The target is the bacterial ribonuclease VapC.

Target sequence: MTALLDVNVLIALAWPNHVHHDAARAWFDQLGPDGWATCPFTEAGFVRVSCNQSVVGRAVTPQDAIAVLDSLTRLGVHDFWPVDQPIMRLPESVAARLQGYRQITDAILLMTAMQRGGQLATLDSGMEDLLAEDDRSSLCVIPV

Starting minibinder sequence: GEEAARQAEIRRLQKWLAFFSLIMIVITRRYRRNVAEEGAEEREARENGELTPAAAAQFAYIRRLLREMFEDRMGAFQRFYREFLRDLRAAQ

Predicted structure:
């Protein structure tokens, strides 16, 4: 089962000073031959968060973040997943669980993983709130 | 078998070491540019008569923050790099 990596997992993997780097890396190293994926939303999120990690706003440039992401995709077995389903096609069980505007991207990521027969990997256990019990195999909360 | 598992571990460690080496290059280059840009801004403020004691203190504070961020990242890299090198030597 291929794992689409949430932005928080990508950040933890890429930046060794992240508090969850060890947990994310240990989990990543156990991935099988099905590997892992990124999509347009997770790649854009990675770049935005990487550039916005500093109080002074000068930590990294978008160009630096893109280079780091490019290098990260050479680890393990990586695939890029386009997002080709409109938001009106969100699974009804996921759509019914939306509580606020901050979960919209999360819902799209879950839909993308479910459509691909994979799972969304995240450090955020709150992601469970978007899934019915029958759909829980579509989510992997990385233990920290 | 046991030899195949050992070789897989060696490859895994080598790939992570290569990745961490790239990160070190990126963060070092970024730090040097940030310090240079901050210095250029301070020189401009001085030349324009805008370098008050408060402005100078703010430039000094920002330079300290940049250094602390760099040292935190570099410290994390150096720790993991040493651990992976030790593990690689043990696996070989």
């Amino acid at each position: 089962m291929t794992a689409l990596l949430d932005v928080n997992v990508l950040i933890a993997l890429a930046w060794p000073n992240h508090v969850h780097h060890d947990a994310a890396r240990a989990w990543f190293d156990q991935l099988g031959p099905d590997g892992w994926a990124t999509c347009p939303f997770t790649e854009a999120g990675f770049v935005r968060v990487s550039c916005n990690q500093s109080v002074v706003g000068r930590a990294v440039t978008p160009q630096d973040a893109i280079a780091v992401l490019d290098s990260l995709t050479r680890l393990g077995v990586h695939d890029f997943w386009p997002v080709d389903q409109p938001i009106m096609r969100l699974p009804e069980s996921v759509a019914a669980r939306l509580q606020g505007y901050r979960q919209i991207t999360d819902a799209i990521l879950l839909m993308t993983a479910m459509q691909r027969g994979g799972q969304l990997a995240t450090l955020d256990s709150g992601m469970e709130d978007l899934l019915a019990e029958d759909d829980r195999s579509s989510l992997c909360v990385i233990p920290v | 078998g046991e030899e195949a598992a050992r070789q897989a571990e060696i490859r895994r460690l080598q790939k992570w070491l290569a990745f961490f080496s790239l990160i070190m290059i990126v963060i070092t280059r970024r730090y040097r540019r940030n310090v240079a840009e901050e210095g250029a801004e301070e020189r401009e403020a001085r030349e324009n008569g805008e370098l008050t004691p408060a402005a100078a203190a703010q430039f000094a504070y920002i330079r300290r923050l940049l250094r602390e961020m760099f040292e935190d990242r570099m410290g994390a890299f150096q720790r993991f790099y040493r651990e992976f090198l030790r593990d690689l030597r043990a696996a070989q």

All structures and outcomes described here come from computation, and none from experiment.

The first round combines Trp16Arg, Arg30Tyr and Glu41Arg in the binder's first helix, and the predicted consequence is greatly weakened binding. In the starting design, Trp16 lies against the target's Arg25, Phe28 and Leu75 and hydrogen-bonds to its Asp29, while Arg30 and Glu41 form salt bridges with target Asp64 and Arg58, respectively. The variant cannot be placed reliably, and the loss cannot be assigned to any one swap.

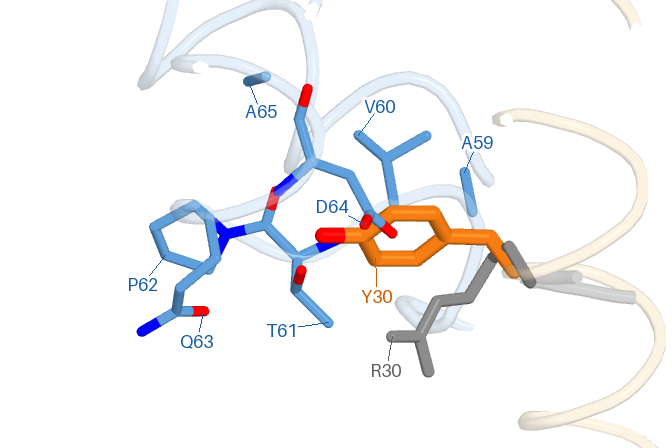
Arg30Tyr is overlaid on the earlier pose near target Ala59, Thr61 and Asp64, with the old side chain gray, the new one orange and target residues blue. Only one of the repeated predictions is pictured each time, with dashes for its possible hydrogen bonds; the discussion ignores those that don't recur across predictions.

Introducing Trp16Phe alone into the starting design gives a steep decline in predicted binding, with no dependable model of the complex. Phenylalanine remains aromatic, but it is smaller and lacks the ring NH that can donate a hydrogen bond to target Asp29. The site probably needs the breadth of tryptophan, its hydrogen bond, or both.

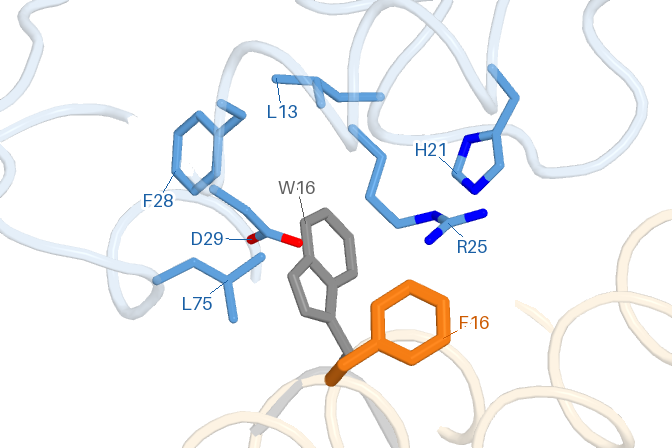
Trp16Phe is overlaid on the earlier pose beside target Arg25, Phe28, Asp29 and Leu75.

For the variant Arg30Glu, predicted affinity is far lower than for the starting design. The arginine rests on target Ala59 and Thr61 and pairs with Asp64. Although the new binding mode is uncertain, glutamate would bring a negative charge toward that aspartate, plausibly turning attraction into repulsion.

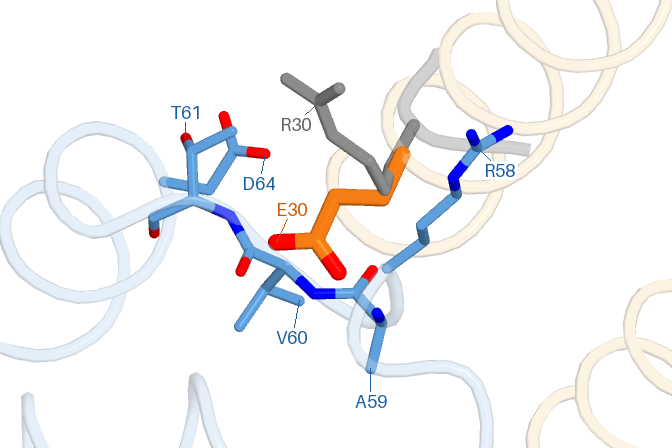
Arg30Glu is superimposed on the earlier pose near target Ala59, Thr61 and Asp64.

The computed consequence of Phe19Tyr, also in the first helix, is severely weakened binding. Binder Phe19 occupies a largely nonpolar patch formed by target Ala14, Val68, Ser71, Leu72 and Leu75. No trustworthy pose emerges for the variant, but a hydroxyl may be hard to fit or costly to bury there. The starting design is retained.

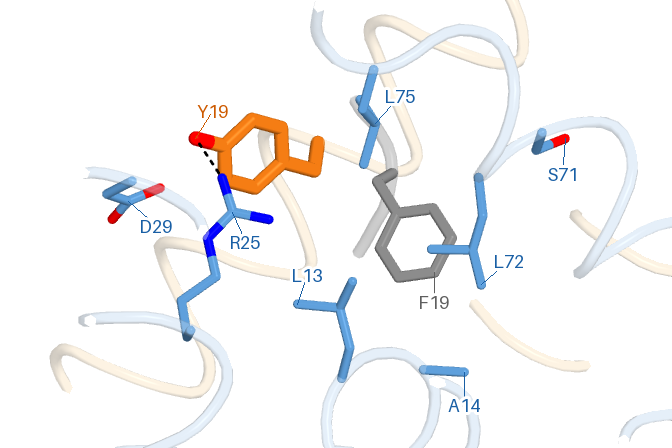
Phe19Tyr is shown with target Ala14, Ser71, Leu72 and Leu75.

Making the neighbouring swap, Phe20Tyr, yields an improvement in predicted binding. Phenylalanine touches only target Pro16, whereas tyrosine keeps that contact and also meets target His21, forming a hydrogen bond with it. Here the added hydroxyl has a polar partner, which likely explains the gain. This variant becomes the best design so far.

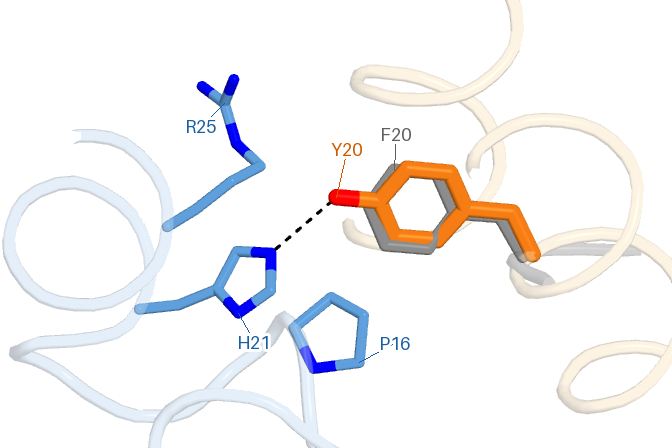
Phe20Tyr is shown with target Pro16, His21 and Arg25.

With Trp16Lys added, expected affinity is much lower than that of the best design so far, and the complex is not confidently modelled. A flexible, charged lysine could in principle pair with target Asp29, but it seems a poor substitute for a broad ring against target Arg25, Phe28 and Leu75.

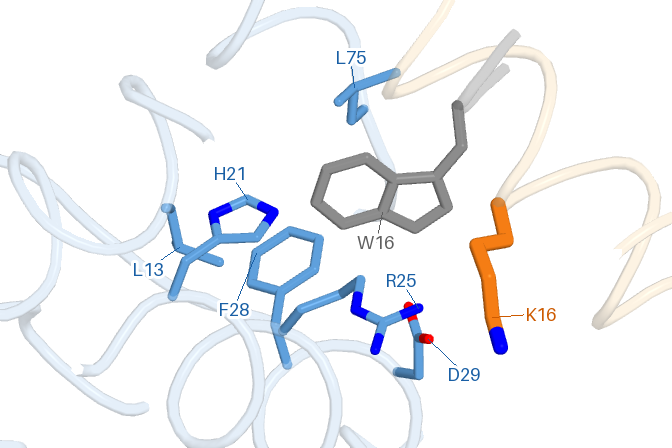
Trp16Lys appears with target Arg25, Phe28, Asp29 and Leu75.

The next round joins Leu22Met in the first helix to Arg79Tyr and Phe80Pro in the second, with weakened binding as the predicted result. Methionine adds target Ala67 to leucine's contact with Ser71, while Tyr79 loses arginine's marginal contact with target Asp22. Pro80 gives up the ring's packing on target Pro16, His21 and Asp22 and may distort the helix, making it a plausible but unproven cause.

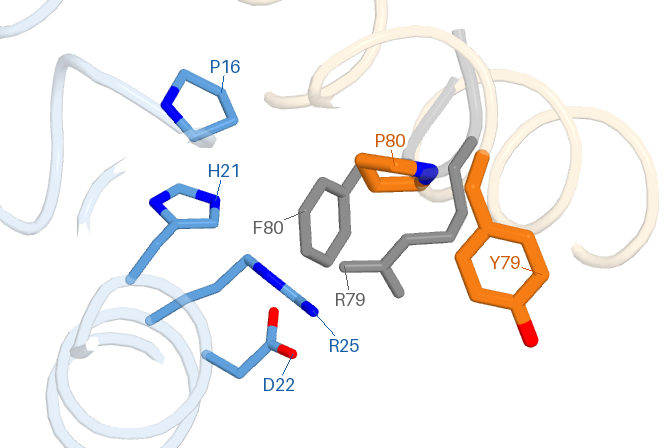
Phe80Pro and Arg79Tyr appear with target Pro16, His21, Asp22 and Arg25.

Introducing Asp72Asn in the second helix brings no real shift in predicted binding. Both the acid and its neutral amide only graze target Asn17, so the charge appears to matter little. The swap is not carried forward.

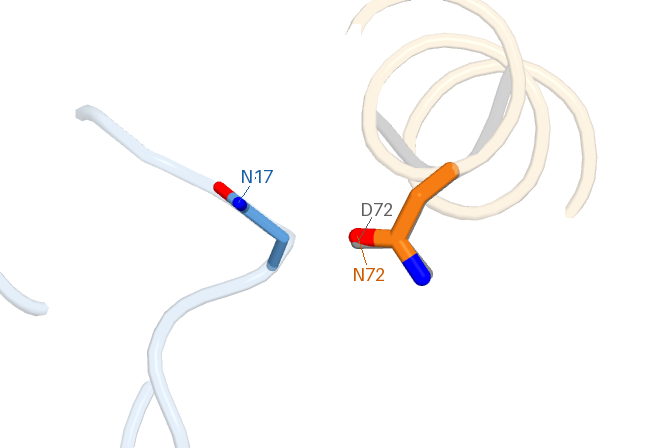
Asp72Asn is shown beside target Asn17.

The Met69Gly variant has lower computed affinity than the best design so far. Glycine removes the second helix's methionine contact with target Val55, and elsewhere binder Arg30 and Arg73 lose their polar links to target Asp64 and Gln53, respectively. Lost nonpolar packing and a more flexible helix could both contribute.

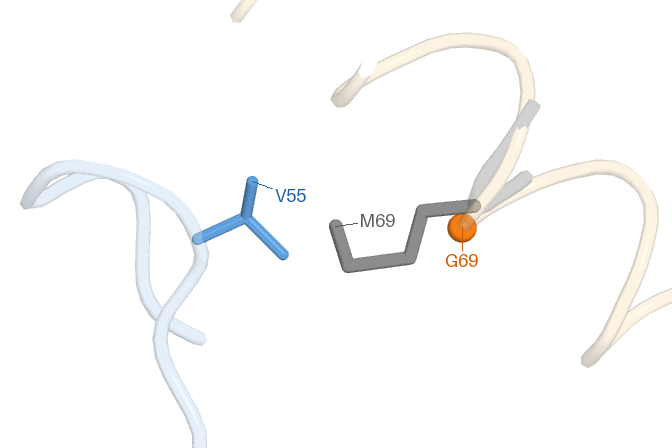
Met69Gly is shown beside target Val55.

Trp16Phe returns, now in the design carrying Tyr20, and its predicted effect is again greatly weakened binding. The variant has no reliable placement. The hydrogen bond from binder Tyr20 apparently cannot make up for what tryptophan offers around target Phe28 and Asp29.

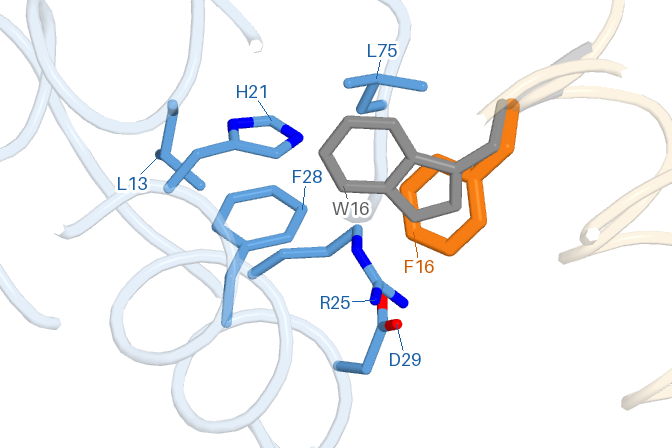
Trp16Phe is laid onto the earlier pose among target His21, Arg25, Phe28 and Asp29.

Combining Arg12His, Arg30Val and Ala76Leu leaves modelled binding about where it was. In the first helix, His12 still touches target Asp29 but loses both arginine's salt bridge to it and the like-charge approach to target Arg25. Val30 contacts target Val60 in place of Ala59 and Thr61, and binder Arg29 takes over the bridge to target Asp64. In the second helix, Leu76 keeps target Asn17 but loses Pro16. Gains and losses may cancel, and the swaps are set aside.

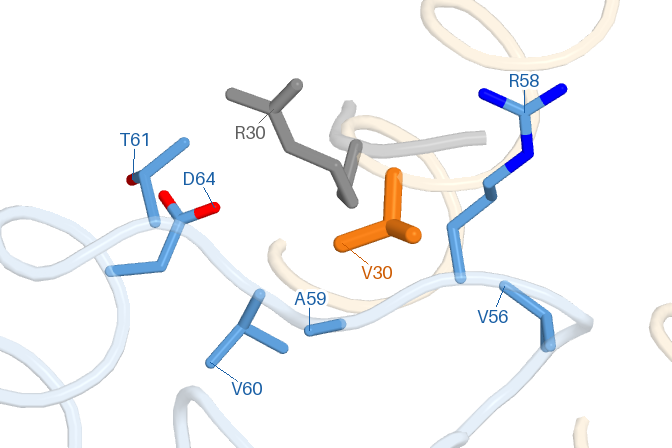
Arg30Val appears with target Ala59, Val60, Thr61 and Asp64.

For Tyr20Leu, predicted affinity falls far below that of the best design so far, and the pose is uncertain. Leucine offers neither a flat face for target Pro16 nor a hydroxyl for target His21. Since phenylalanine serves here in the starting design, the aromatic ring itself seems important.

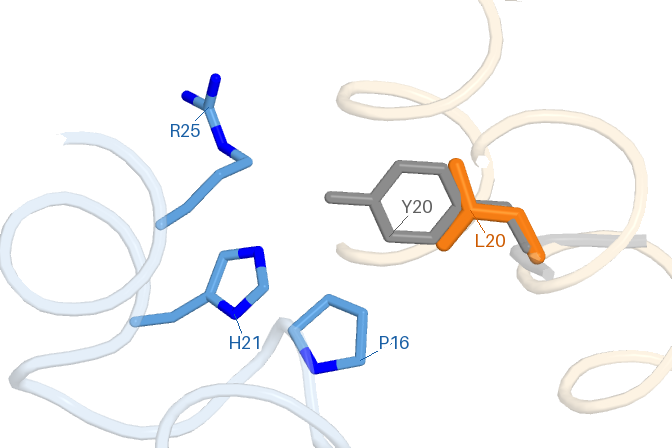
Tyr20Leu appears with target Pro16, His21 and Arg25.

The modelled consequence of Arg12Leu, Leu66Ile and Phe77Ser together is much weaker binding. Beforehand, Arg12 pairs with target Asp29, while Leu66 and Phe77 in the second helix lie against target Arg58 and Pro16, respectively. The swaps remove a charge, alter branching and replace a ring with a small polar group, but these effects cannot be separated, and no credible pose is available to explain them.

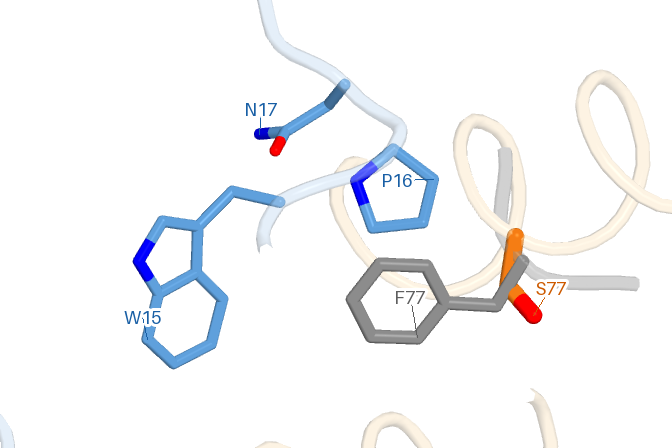
Phe77Ser is overlaid on the earlier pose near target Trp15, Pro16 and Asn17.

Introducing Leu22Phe in the first helix produces an improvement in predicted binding. Leucine reaches only target Ser71, whereas the larger ring also covers Ala67 on the same target helix, where small side chains presumably leave room for it. Binder Met69 gains contact with target Ser54 and Ala59, although binder Tyr20 loses its packing against target His21. The best design so far now carries Tyr20 and Phe22.

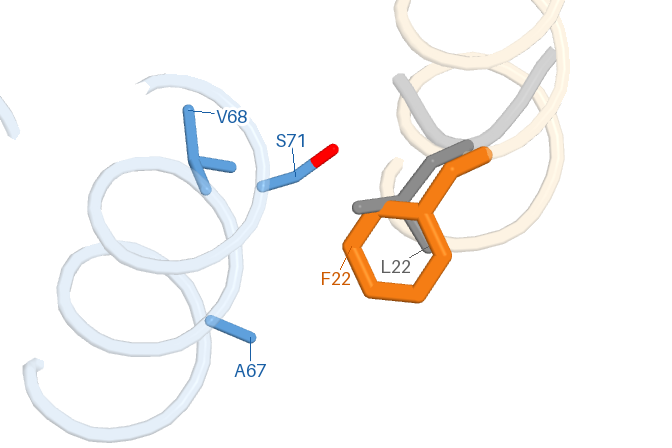
Leu22Phe is shown with target Ala67, Val68 and Ser71.

A variant bearing Lys15Ile, Arg30Tyr and Asp72Pro ranks far below that design in expected affinity. Ile15 settles against target Leu75, which lysine only brushes. Tyr30 touches target Val60 but forfeits the salt bridge to Asp64, and Pro72 loses aspartate's hydrogen bond to target Asn17. A bulky ring at position 30 or a proline within the second helix could each be responsible.

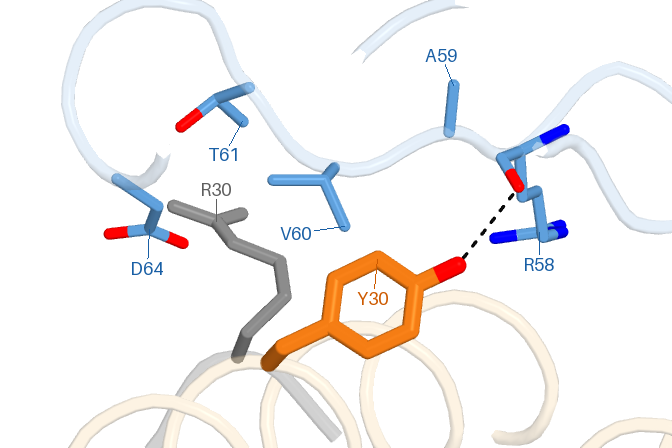
Arg30Tyr is shown with target Arg58, Val60, Thr61 and Asp64.

The next round applies Ile23Met, Arg30Ile and Phe77Ala, and the predicted consequence is greatly strengthened binding. Met23 keeps isoleucine's contact with target Val68 and extends to Trp15. Ile30 trades arginine's salt bridge for packing on target Trp15, Val60 and Asp64, while Ala77 retains target Pro16 but releases Trp15. The first helix thus seems to take over the target's tryptophan with aliphatic side chains as the second helix makes room. No swap can be credited alone, and all three enter the best design so far.

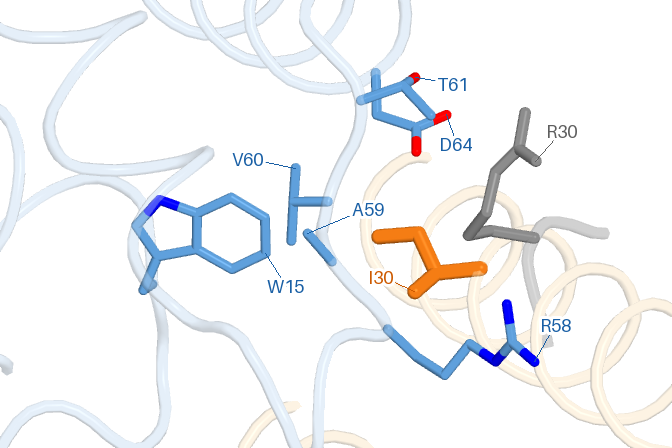
Arg30Ile is shown with target Trp15, Val60 and Asp64.

Adding Glu37Asp, Leu65Pro and Phe84Tyr gives no appreciable shift in computed binding. In the first helix, the shorter Asp37 loses glutamate's salt bridge and scarcely reaches target Arg58. In the second, Pro65 rests on target Val56, which leucine only skims, and Tyr84 keeps the ring's contact with target Arg25 while hydrogen-bonding to it and to Asp29. These changes may offset one another, and none is kept.

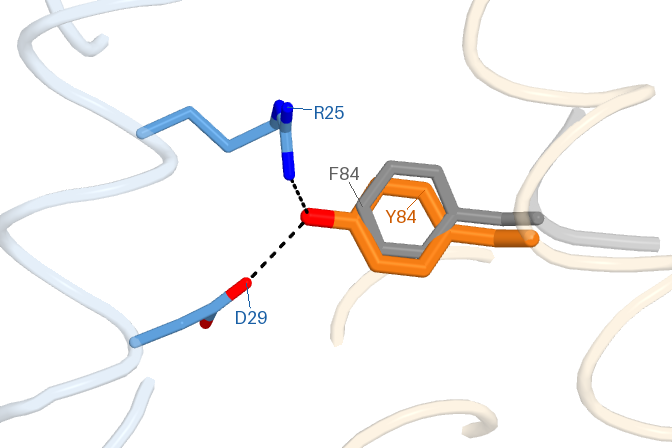
Phe84Tyr appears beside target Arg25 and Asp29.

The Ala76Gly variant is similar in predicted affinity to the best design so far. Alanine's methyl group sits against target Pro16 and Asn17, whereas glycine hardly meets Pro16. Binder Arg73 gains contact with target Asn17, perhaps compensating, and alanine is retained.

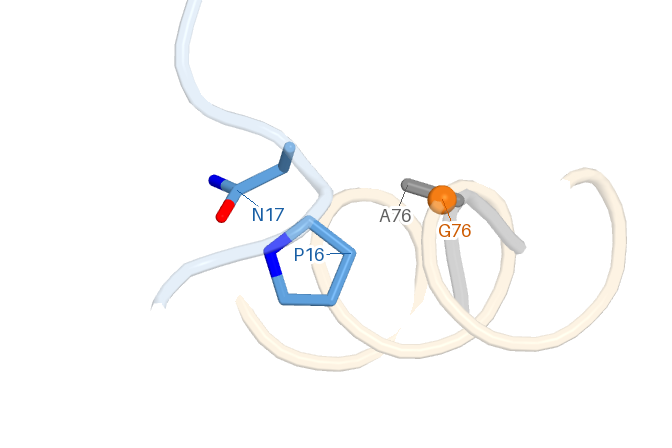
Ala76Gly appears beside target Pro16 and Asn17.

The expected consequence of Phe84Ala is preserved binding. Alanine no longer reaches target Arg25, but binder Phe80 comes against that arginine and binder Glu83 forms a salt bridge with it. Nearby residues appear able to cover for the missing ring, and the swap is not adopted.

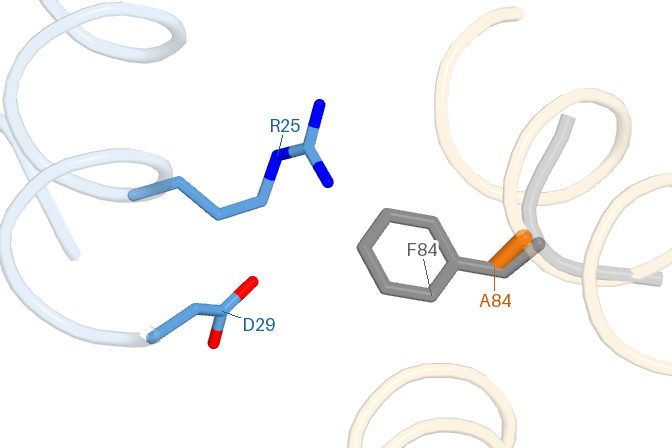
Phe84Ala is shown with target Arg25 and Asp29.

The best design overall carries Phe20Tyr, Leu22Phe, Ile23Met, Arg30Ile and Phe77Ala. Its interface is confidently modelled, and it ranks far above the starting design in predicted binding.

Final sequence: GEEAARQAEIRRLQKWLAFYSFMMIVITRIYRRNVAEEGAEEREARENGELTPAAAAQFAYIRRLLREMFEDRMGAAQRFYREFLRDLRAAQ

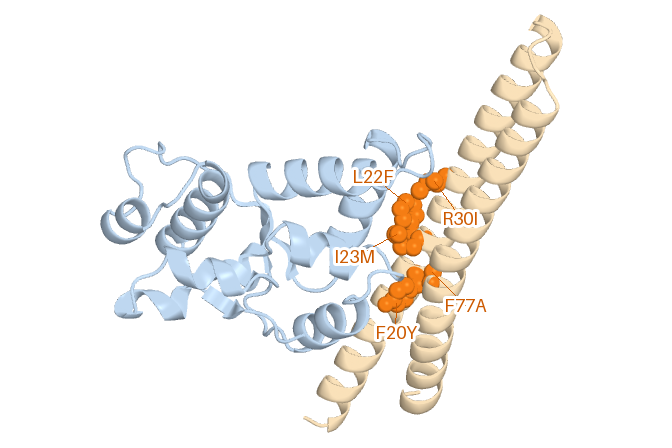
The whole final complex is shown with the target pale blue, the binder pale orange and the side chains that differ from the start as orange spheres.

Taken together, the predictions favor a binder whose first helix presents a cluster of aromatic side chains to VapC. They favor tryptophan at position 16, against target Phe28 and Asp29, and phenylalanine at 19, in the nonpolar patch around target Leu72. Tyrosine is preferred at 20, where its hydroxyl reaches target His21, and phenylalanine at 22, over target Ala67 and Ser71. Methionine at 23, isoleucine at 30 and alanine at 77 are favored as a set around target Trp15 and Pro16, and methionine at 69 supports the interface at target Val55.

Complementary charges border this core in the final model, with binder Arg12 facing target Asp29, binder Arg29 and Arg33 facing target Asp64, and binder Glu37, Glu38 and Glu41 surrounding target Arg58, although none of these pairs is tested alone. The binder tolerates asparagine at 72, glycine at 76 and alanine at 84. The predictions disfavor replacing its Trp16, adding a hydroxyl at 19, removing the ring at 20, or placing glutamate at 30 or glycine at 69. Tyrosine at 30 and proline at 72 or 80 also warrant caution, though the evidence against them comes only from combined swaps.